The binder covers a mostly helical surface of a PIN domain-containing protein from Coriobacteriia, where aromatic and aliphatic side chains lie alongside several acidic ones and a short loop. The binder is a 65-residue miniprotein with two helices joined by a loop. Nothing here is measured: the structures are computer predictions, and each outcome comes from evaluating the predicted interface.

Target sequence: MPSQQTSLLVDTNIWLDYFLANRPAHAAAMSFMLFAHEHGYPLLYPTAIVKDVFYLTANAFKRDMCNENGRLTERDAAAATEIAWGCVGNMREQATAVGSDESDLWTACGLCNLHNDLEDNLIVAAAQRSNATYLITSDELLIKHAPVAALTPSDALTLLQADMA

Starting binder sequence: MDISGLTEKEKEILKNFTLFFVRLLMKFLKKIKDKELVKIAAETFKRFMGMPEEFFKEFIKQLKE

## N16E and E36Q

What happens when the starting binder takes N16E in its first helix and E36Q in its second?

Prediction: The modelled interaction stays about the same. One change adds a negative charge and the other removes one, but neither design can be placed reliably on the target, so there are no contacts to compare. The starting sequence is kept.

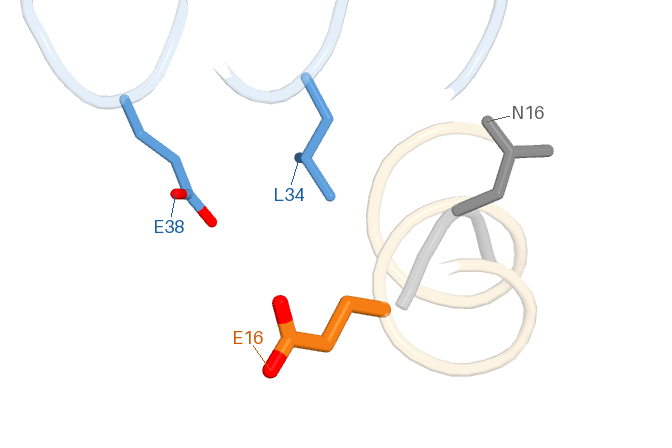
N16E near target Leu34 and Glu38, with the old binder laid onto the new pose, the old side chain in gray, the new one in orange and target residues in blue. Here and below, any dashes link polar atoms that lie close in one sampled model; the text follows the consensus of the predictions, so the two can differ.

## F21K

What does F21K do in the binder's first helix?

Prediction: It makes the modelled interaction far stronger. The binder, which has no dependable position with Phe21, now settles onto the target. Its Lys21 lies against target Tyr18 and Phe19 and forms a hydrogen bond to the backbone of Tyr18. Lysine probably suits this spot because its flexible carbon chain can run along aromatic rings while its amino group reaches a backbone oxygen. This mutant becomes the best design so far.

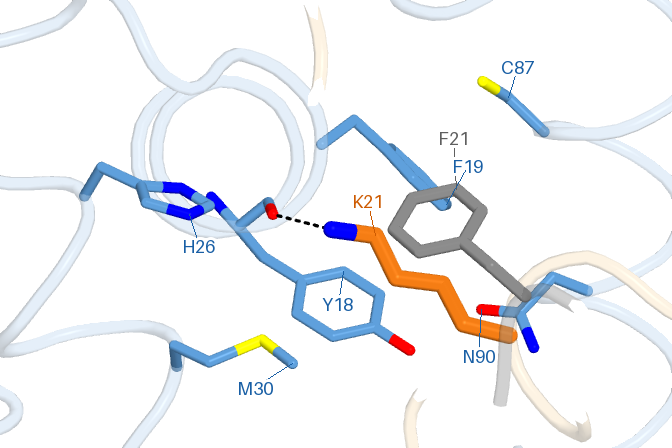
F21K among target Tyr18, Phe19, Met30 and Asn90.

## F28R

How does F28R, farther along the same helix, affect the design?

Prediction: The modelled interaction gets much stronger. Binder Phe28 rests on target Trp85, and Arg28 keeps that contact while adding a salt bridge to target Glu82. Binder Asp34 also comes against target Arg75. Arginine's flat, charged end can both lie on a ring and pair with an acid, which likely explains the gain. F28R is carried forward with F21K.

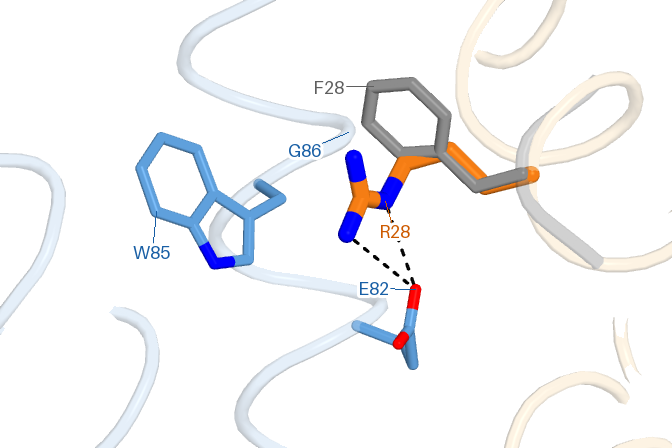
F28R beside target Glu82, Trp85 and Gly86.

## L25A and I32V

What if L25A in the first helix and I32V in the loop shorten two nonpolar side chains?

Prediction: The modelled strength hardly moves. Binder Leu25 sits against target Ile83 and binder Ile32 against target Glu82, whereas their replacements only graze those residues. Elsewhere, binder Ile13 reaches target Leu34 and the backbone of binder Phe20 hydrogen-bonds to target Asn90, while binder Ala41 leaves target Ala79. The gains may offset the losses. Neither change is kept.

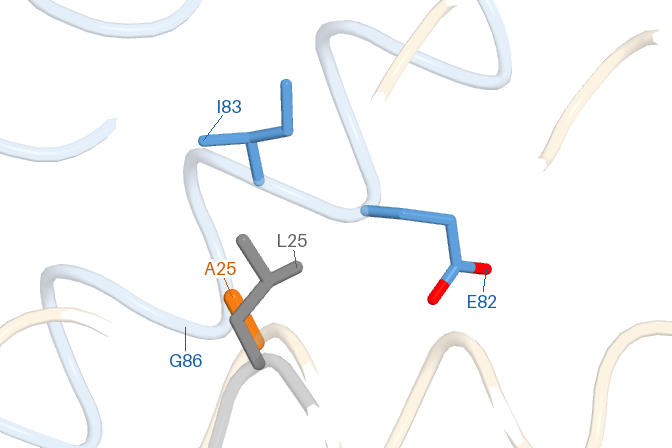
L25A near target Glu82, Ile83 and Gly86.

## K21Y

How does the binder fare with K21Y?

Prediction: Its modelled interaction is far weaker. Binder Tyr21 touches target Phe19 and Asn90, but lacks lysine's packing and hydrogen bond with target Tyr18. Binder Met49 also loses target Phe19. A rigid ring apparently cannot put its polar tip where lysine does, and Lys21 stays.

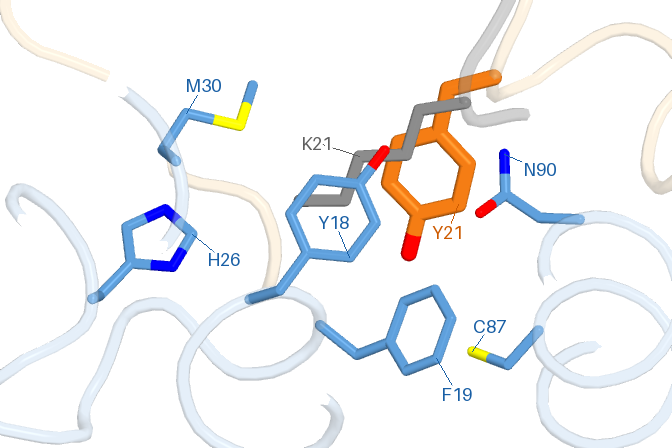
K21Y with target Tyr18, Phe19 and Asn90.

## I13R

What comes of I13R, early in the first helix?

Prediction: The modelled interaction is essentially unchanged. Like Ile13, binder Arg13 leans on target Glu38, and it adds a salt bridge to that residue. An ion pair can cost about as much in lost hydration and flexibility as it returns, which may be the case here. The best design so far keeps Ile13.

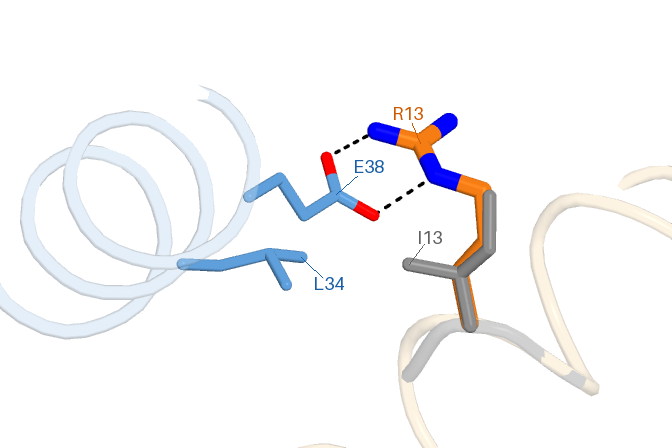
I13R next to target Leu34 and Glu38.

## F17T

What is the effect of F17T, which puts a small polar residue in the first helix?

Prediction: The modelled interaction weakens sharply. Binder Phe17 spans a largely hydrophobic patch made of target Tyr18, Met30, Met33, Leu34 and His37. Threonine only brushes His37 and seems much too short to cover the rest. The change is dropped.

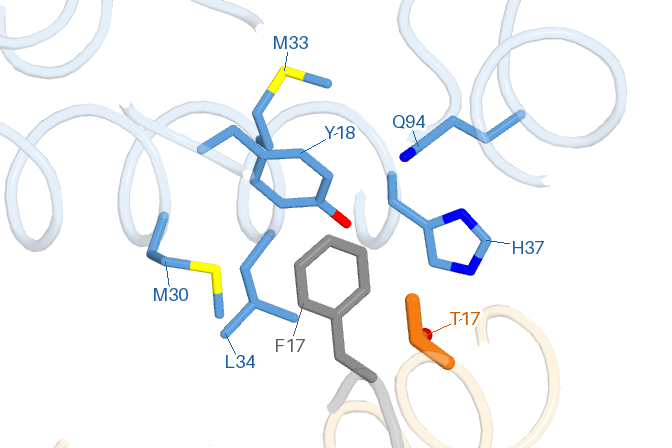
F17T facing target Tyr18, Met30, Met33, Leu34 and His37.

## F48Y

What does the added hydroxyl of F48Y do in the second helix?

Prediction: It leaves the modelled strength about level. Binder Tyr48 keeps phenylalanine's contacts with target Leu20, Phe61 and Asp64, as well as the hydrogen bond between its backbone and that of target Ala21. It gives up target Asn22 and Ala60, which suggests that those contacts contribute little. F48Y is not adopted.

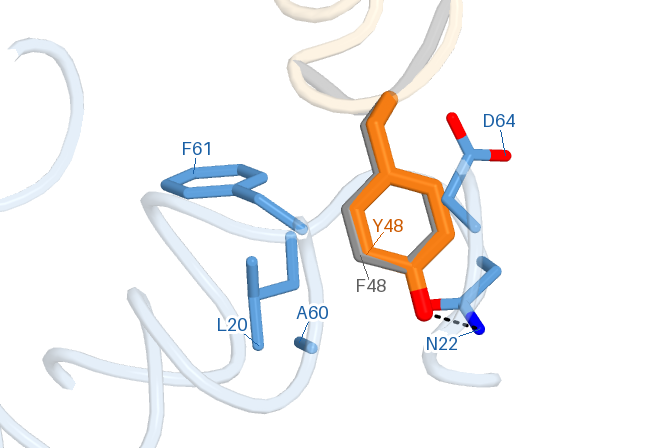
F48Y among target Leu20, Asn22, Ala60, Phe61 and Asp64.

## K21D and A41K

What follows from pairing K21D in the first helix with A41K in the second?

Prediction: The modelled interaction becomes much weaker, and the binder no longer has a reliable placement. Aspartate is short and cannot donate the hydrogen bond that binder Lys21 gives to target Tyr18. A lysine may also be crowded where binder Ala41 meets target Ala79 and Ile83. Either change or both could be responsible, and neither is kept.

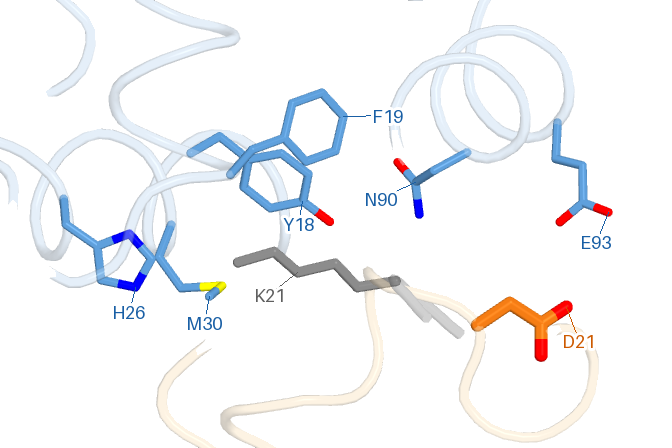
K21D near target Tyr18, Phe19, Asn90 and Glu93.

## F17M

How does F17M, with its flexible nonpolar side chain, compare?

Prediction: A far weaker modelled interaction results. Binder Met17 still meets target Leu34 and His37, but misses Tyr18, Met30 and Met33, which phenylalanine reaches. Binder Ile13 also slips off target Glu38. Hydrophobic character alone appears insufficient here, and Phe17 remains.

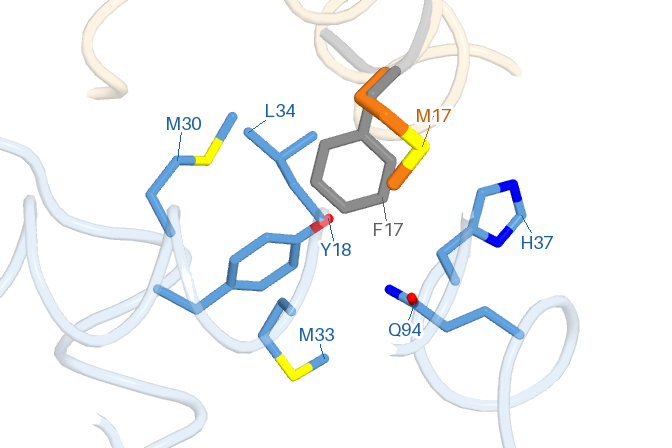
F17M with target Tyr18, Met30, Met33, Leu34 and His37.

## F17L

What about the branched side chain of F17L?

Prediction: The modelled interaction is again much weaker than in the best design so far. Of the target patch under phenylalanine, binder Leu17 retains only Leu34 and His37, and binder Phe45 loses target Ile83. The resemblance to methionine suggests that the patch needs the breadth of a flat ring. Leucine is set aside.

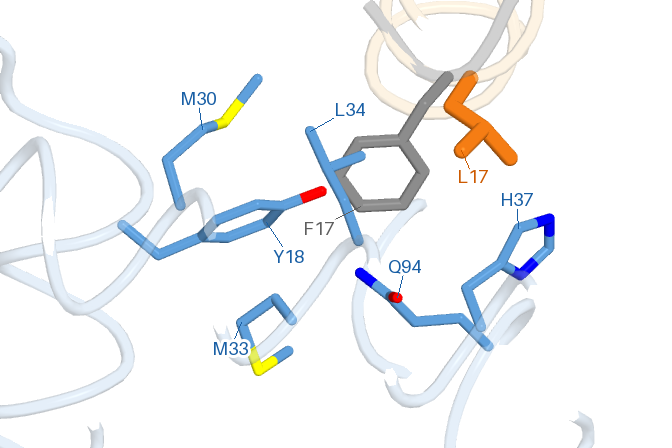
F17L alongside target Tyr18, Met30, Met33, Leu34 and His37.

## L25N and D34E

What happens with L25N in the first helix and D34E in the loop?

Prediction: The pair greatly weakens the modelled interaction and leaves the binder's position uncertain. Before the changes, binder Leu25 touches target Ile83 and binder Asp34 forms a salt bridge with target Arg75. Since the mutant containing Ala25 holds its ground, lost bulk is an unlikely full explanation. A polar amide may sit poorly by Ile83, or the longer glutamate may disturb the loop, but this mutant cannot separate the two. Both are dropped.

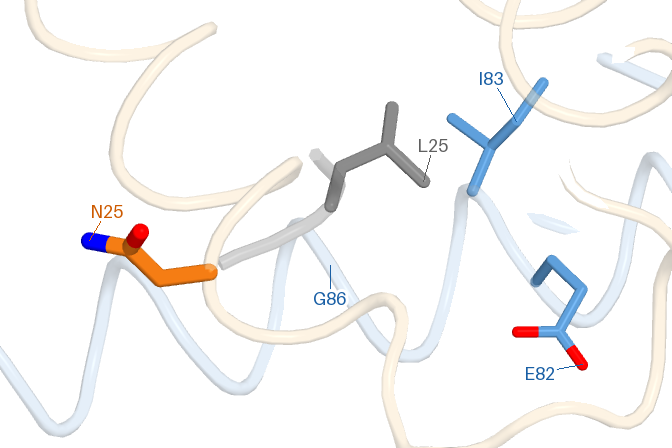
L25N near target Glu82, Ile83 and Gly86, with the mutant laid onto the earlier design's pose.

## F17W

How does the design respond to the larger ring system of F17W?

Prediction: The modelled interaction gets weaker, though less so than with threonine, methionine or leucine. Binder Trp17 keeps target Tyr18, Met33, Leu34 and His37 but loses Met30, and binder Ile13 parts from target Glu38. An aromatic face seems to preserve most of the fit, with phenylalanine the closer match in shape. Phe17 is retained.

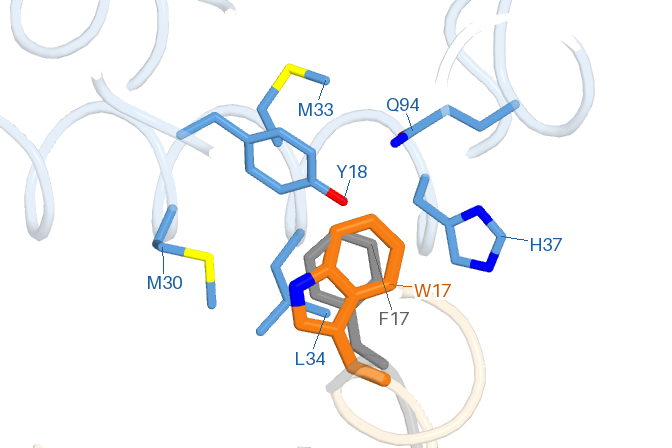
F17W among target Tyr18, Met30, Met33, Leu34 and His37.

## L24A and F48A

What do L24A and F48A, one in each helix, do together?

Prediction: They make the modelled interaction stronger. Binder Ala24 keeps leucine's contact with target Gly89 and releases target Glu93, which gains a salt bridge to binder Lys27. Binder Ala48 keeps target Phe61 and the backbone hydrogen bond to target Ala21, while giving up Leu20, Asn22, Ala60 and Asp64. Binder Arg47 now lies against target Asp64 and pairs with target Glu68.

Removing bulk may let nearby basic residues reach the target's acids, although neither change can be credited alone. Both join F21K and F28R in the best design so far.

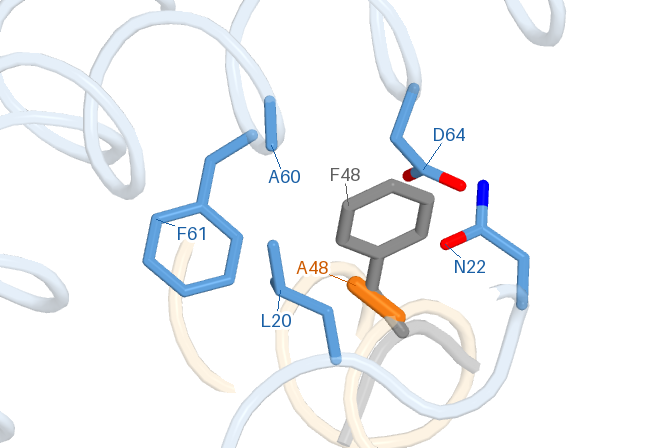
F48A beside target Leu20, Asn22, Ala60, Phe61 and Asp64.

## F20N

What results when F20N trades a ring in the first helix for a small amide?

Prediction: The modelled interaction holds roughly steady. Binder Phe20 rests against target His37, Glu93 and Gln94, while Asn20 only skims His37, Asn90 and Glu93. Binder Lys21 loses target Met30 and binder Lys27 loses its salt bridge, though binder Leu25 gains target Glu82. The contacts do not explain why these losses cost so little. The change is not carried forward.

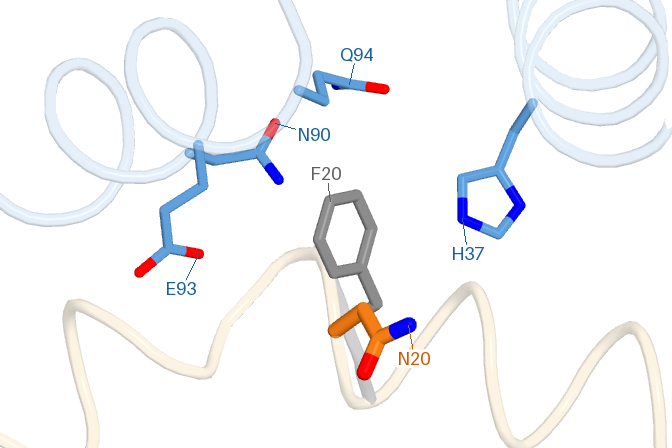
F20N near target His37, Asn90, Glu93 and Gln94.

## F45N and R47A

How do F45N and R47A play out in the second helix?

Prediction: There is little difference in modelled strength. Binder Asn45 touches target Ile83 as phenylalanine does, but Ala47 lacks arginine's salt bridges to target Asp64 and Glu68. Binder Thr44 and Met49 both leave target Phe61, while binder Leu25 picks up target Glu82. Those salt bridges may add little overall, unless the accompanying change masks their loss. The best design so far stays as it is.

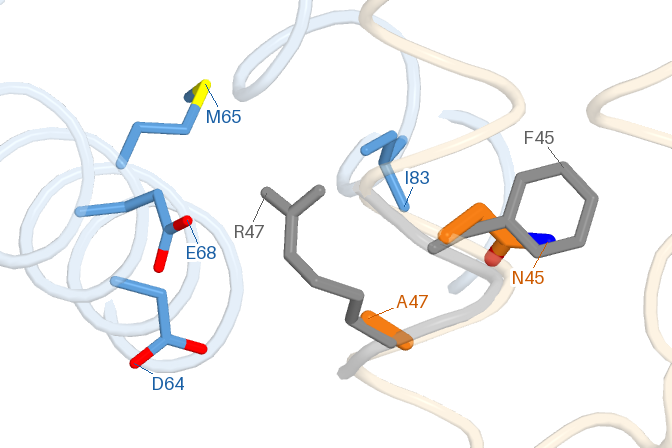
R47A and F45N with target Asp64, Met65, Glu68 and Ile83.

## F20Q and K21F

What if F20Q and K21F shift a phenylalanine one place along the first helix?

Prediction: The modelled interaction comes out weaker. Binder Gln20 replaces the ring's packing with a hydrogen bond to target His37. Binder Phe21 touches target Tyr18, Phe19 and Asn90, and its backbone hydrogen-bonds to Asn90, but lysine's bond to Tyr18 and contact with Met30 are gone. Binder Arg47 also loses packing with target Asp64, as does binder Met49 with target Phe19 and Phe61. Given the other mutants at these positions, losing Lys21 is the likelier cause, though it is not isolated here. Neither change is kept.

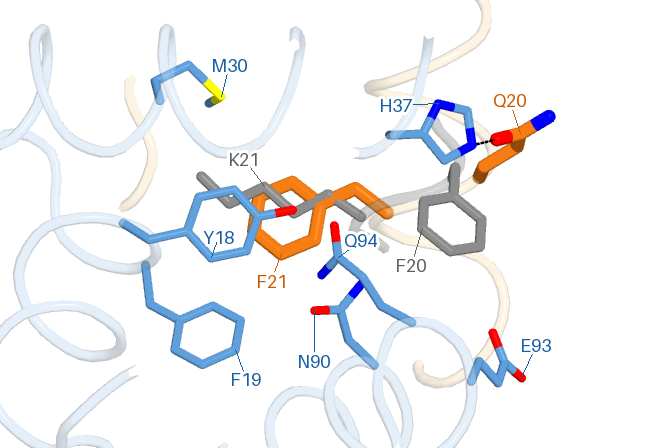
K21F and F20Q among target Tyr18, Phe19, Met30, His37 and Asn90.

## R23T

What does removing a positive charge from the first helix with R23T do?

Prediction: The modelled interaction is about as strong as before. Binder Arg23 forms a salt bridge with target Glu93, which threonine scarcely reaches, and binder Lys21 loses target Met30 in this mutant. Binder Lys27 also pairs with Glu93 and may make the arginine dispensable. R23T is not taken up.

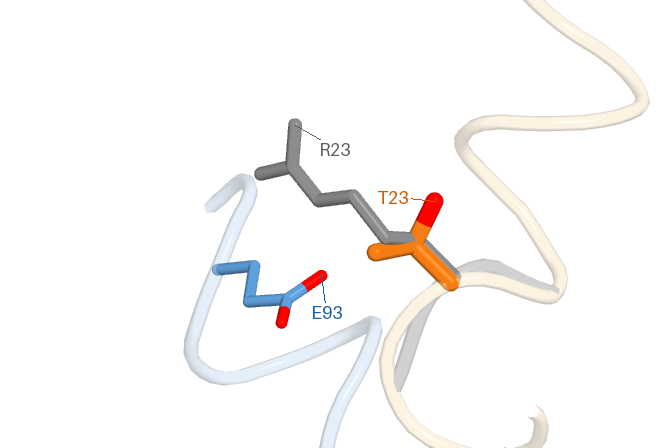
R23T beside target Glu93.

## The best design overall

Which design comes out on top?

Prediction: The binder carrying F21K, L24A, F28R and F48A has a confidently placed interface and a far stronger modelled interaction than the starting design.

Final binder sequence: MDISGLTEKEKEILKNFTLFKVRALMKRLKKIKDKELVKIAAETFKRAMGMPEEFFKEFIKQLKE

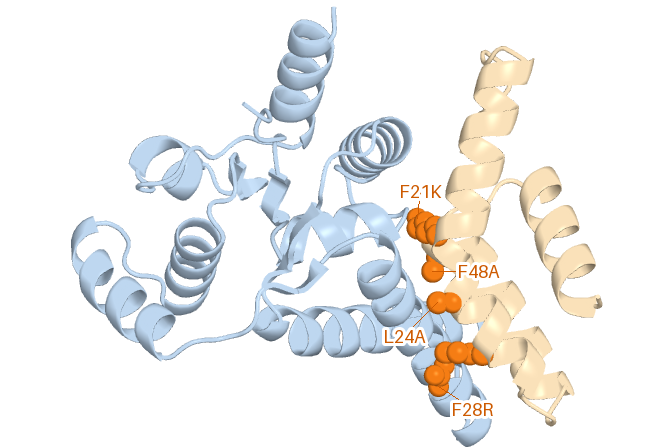
The whole final complex, with the target in pale blue, the binder in pale orange and the side chains that differ from the start as orange spheres.

## What the target wants

What do the predictions favor in a binder for this surface?

They chiefly favor three residues in the binder's first helix. Phe17 supplies a flat ring sized for the target patch around Met30, Met33 and Leu34. Lys21 supplies a long, flexible hydrogen-bond donor for the backbone of target Tyr18. Arg28 serves both target Trp85 and Glu82. The predictions also favor alanines at binder positions 24 and 48, taken as a pair. The binder's loop and second helix extend the interface over target Arg75, Ala79, Ile83 and Phe61.

Binder positions 13, 20, 23, 45 and 47 tolerate the replacements tried, apart from F20Q, whose effect cannot be separated from that of K21F. An extra salt bridge does not by itself mean stronger predicted binding. The predictions disfavor smaller, nonaromatic or oversized side chains at position 17 and aromatic rings at position 21. They also disfavor the combinations K21D with A41K and L25N with D34E.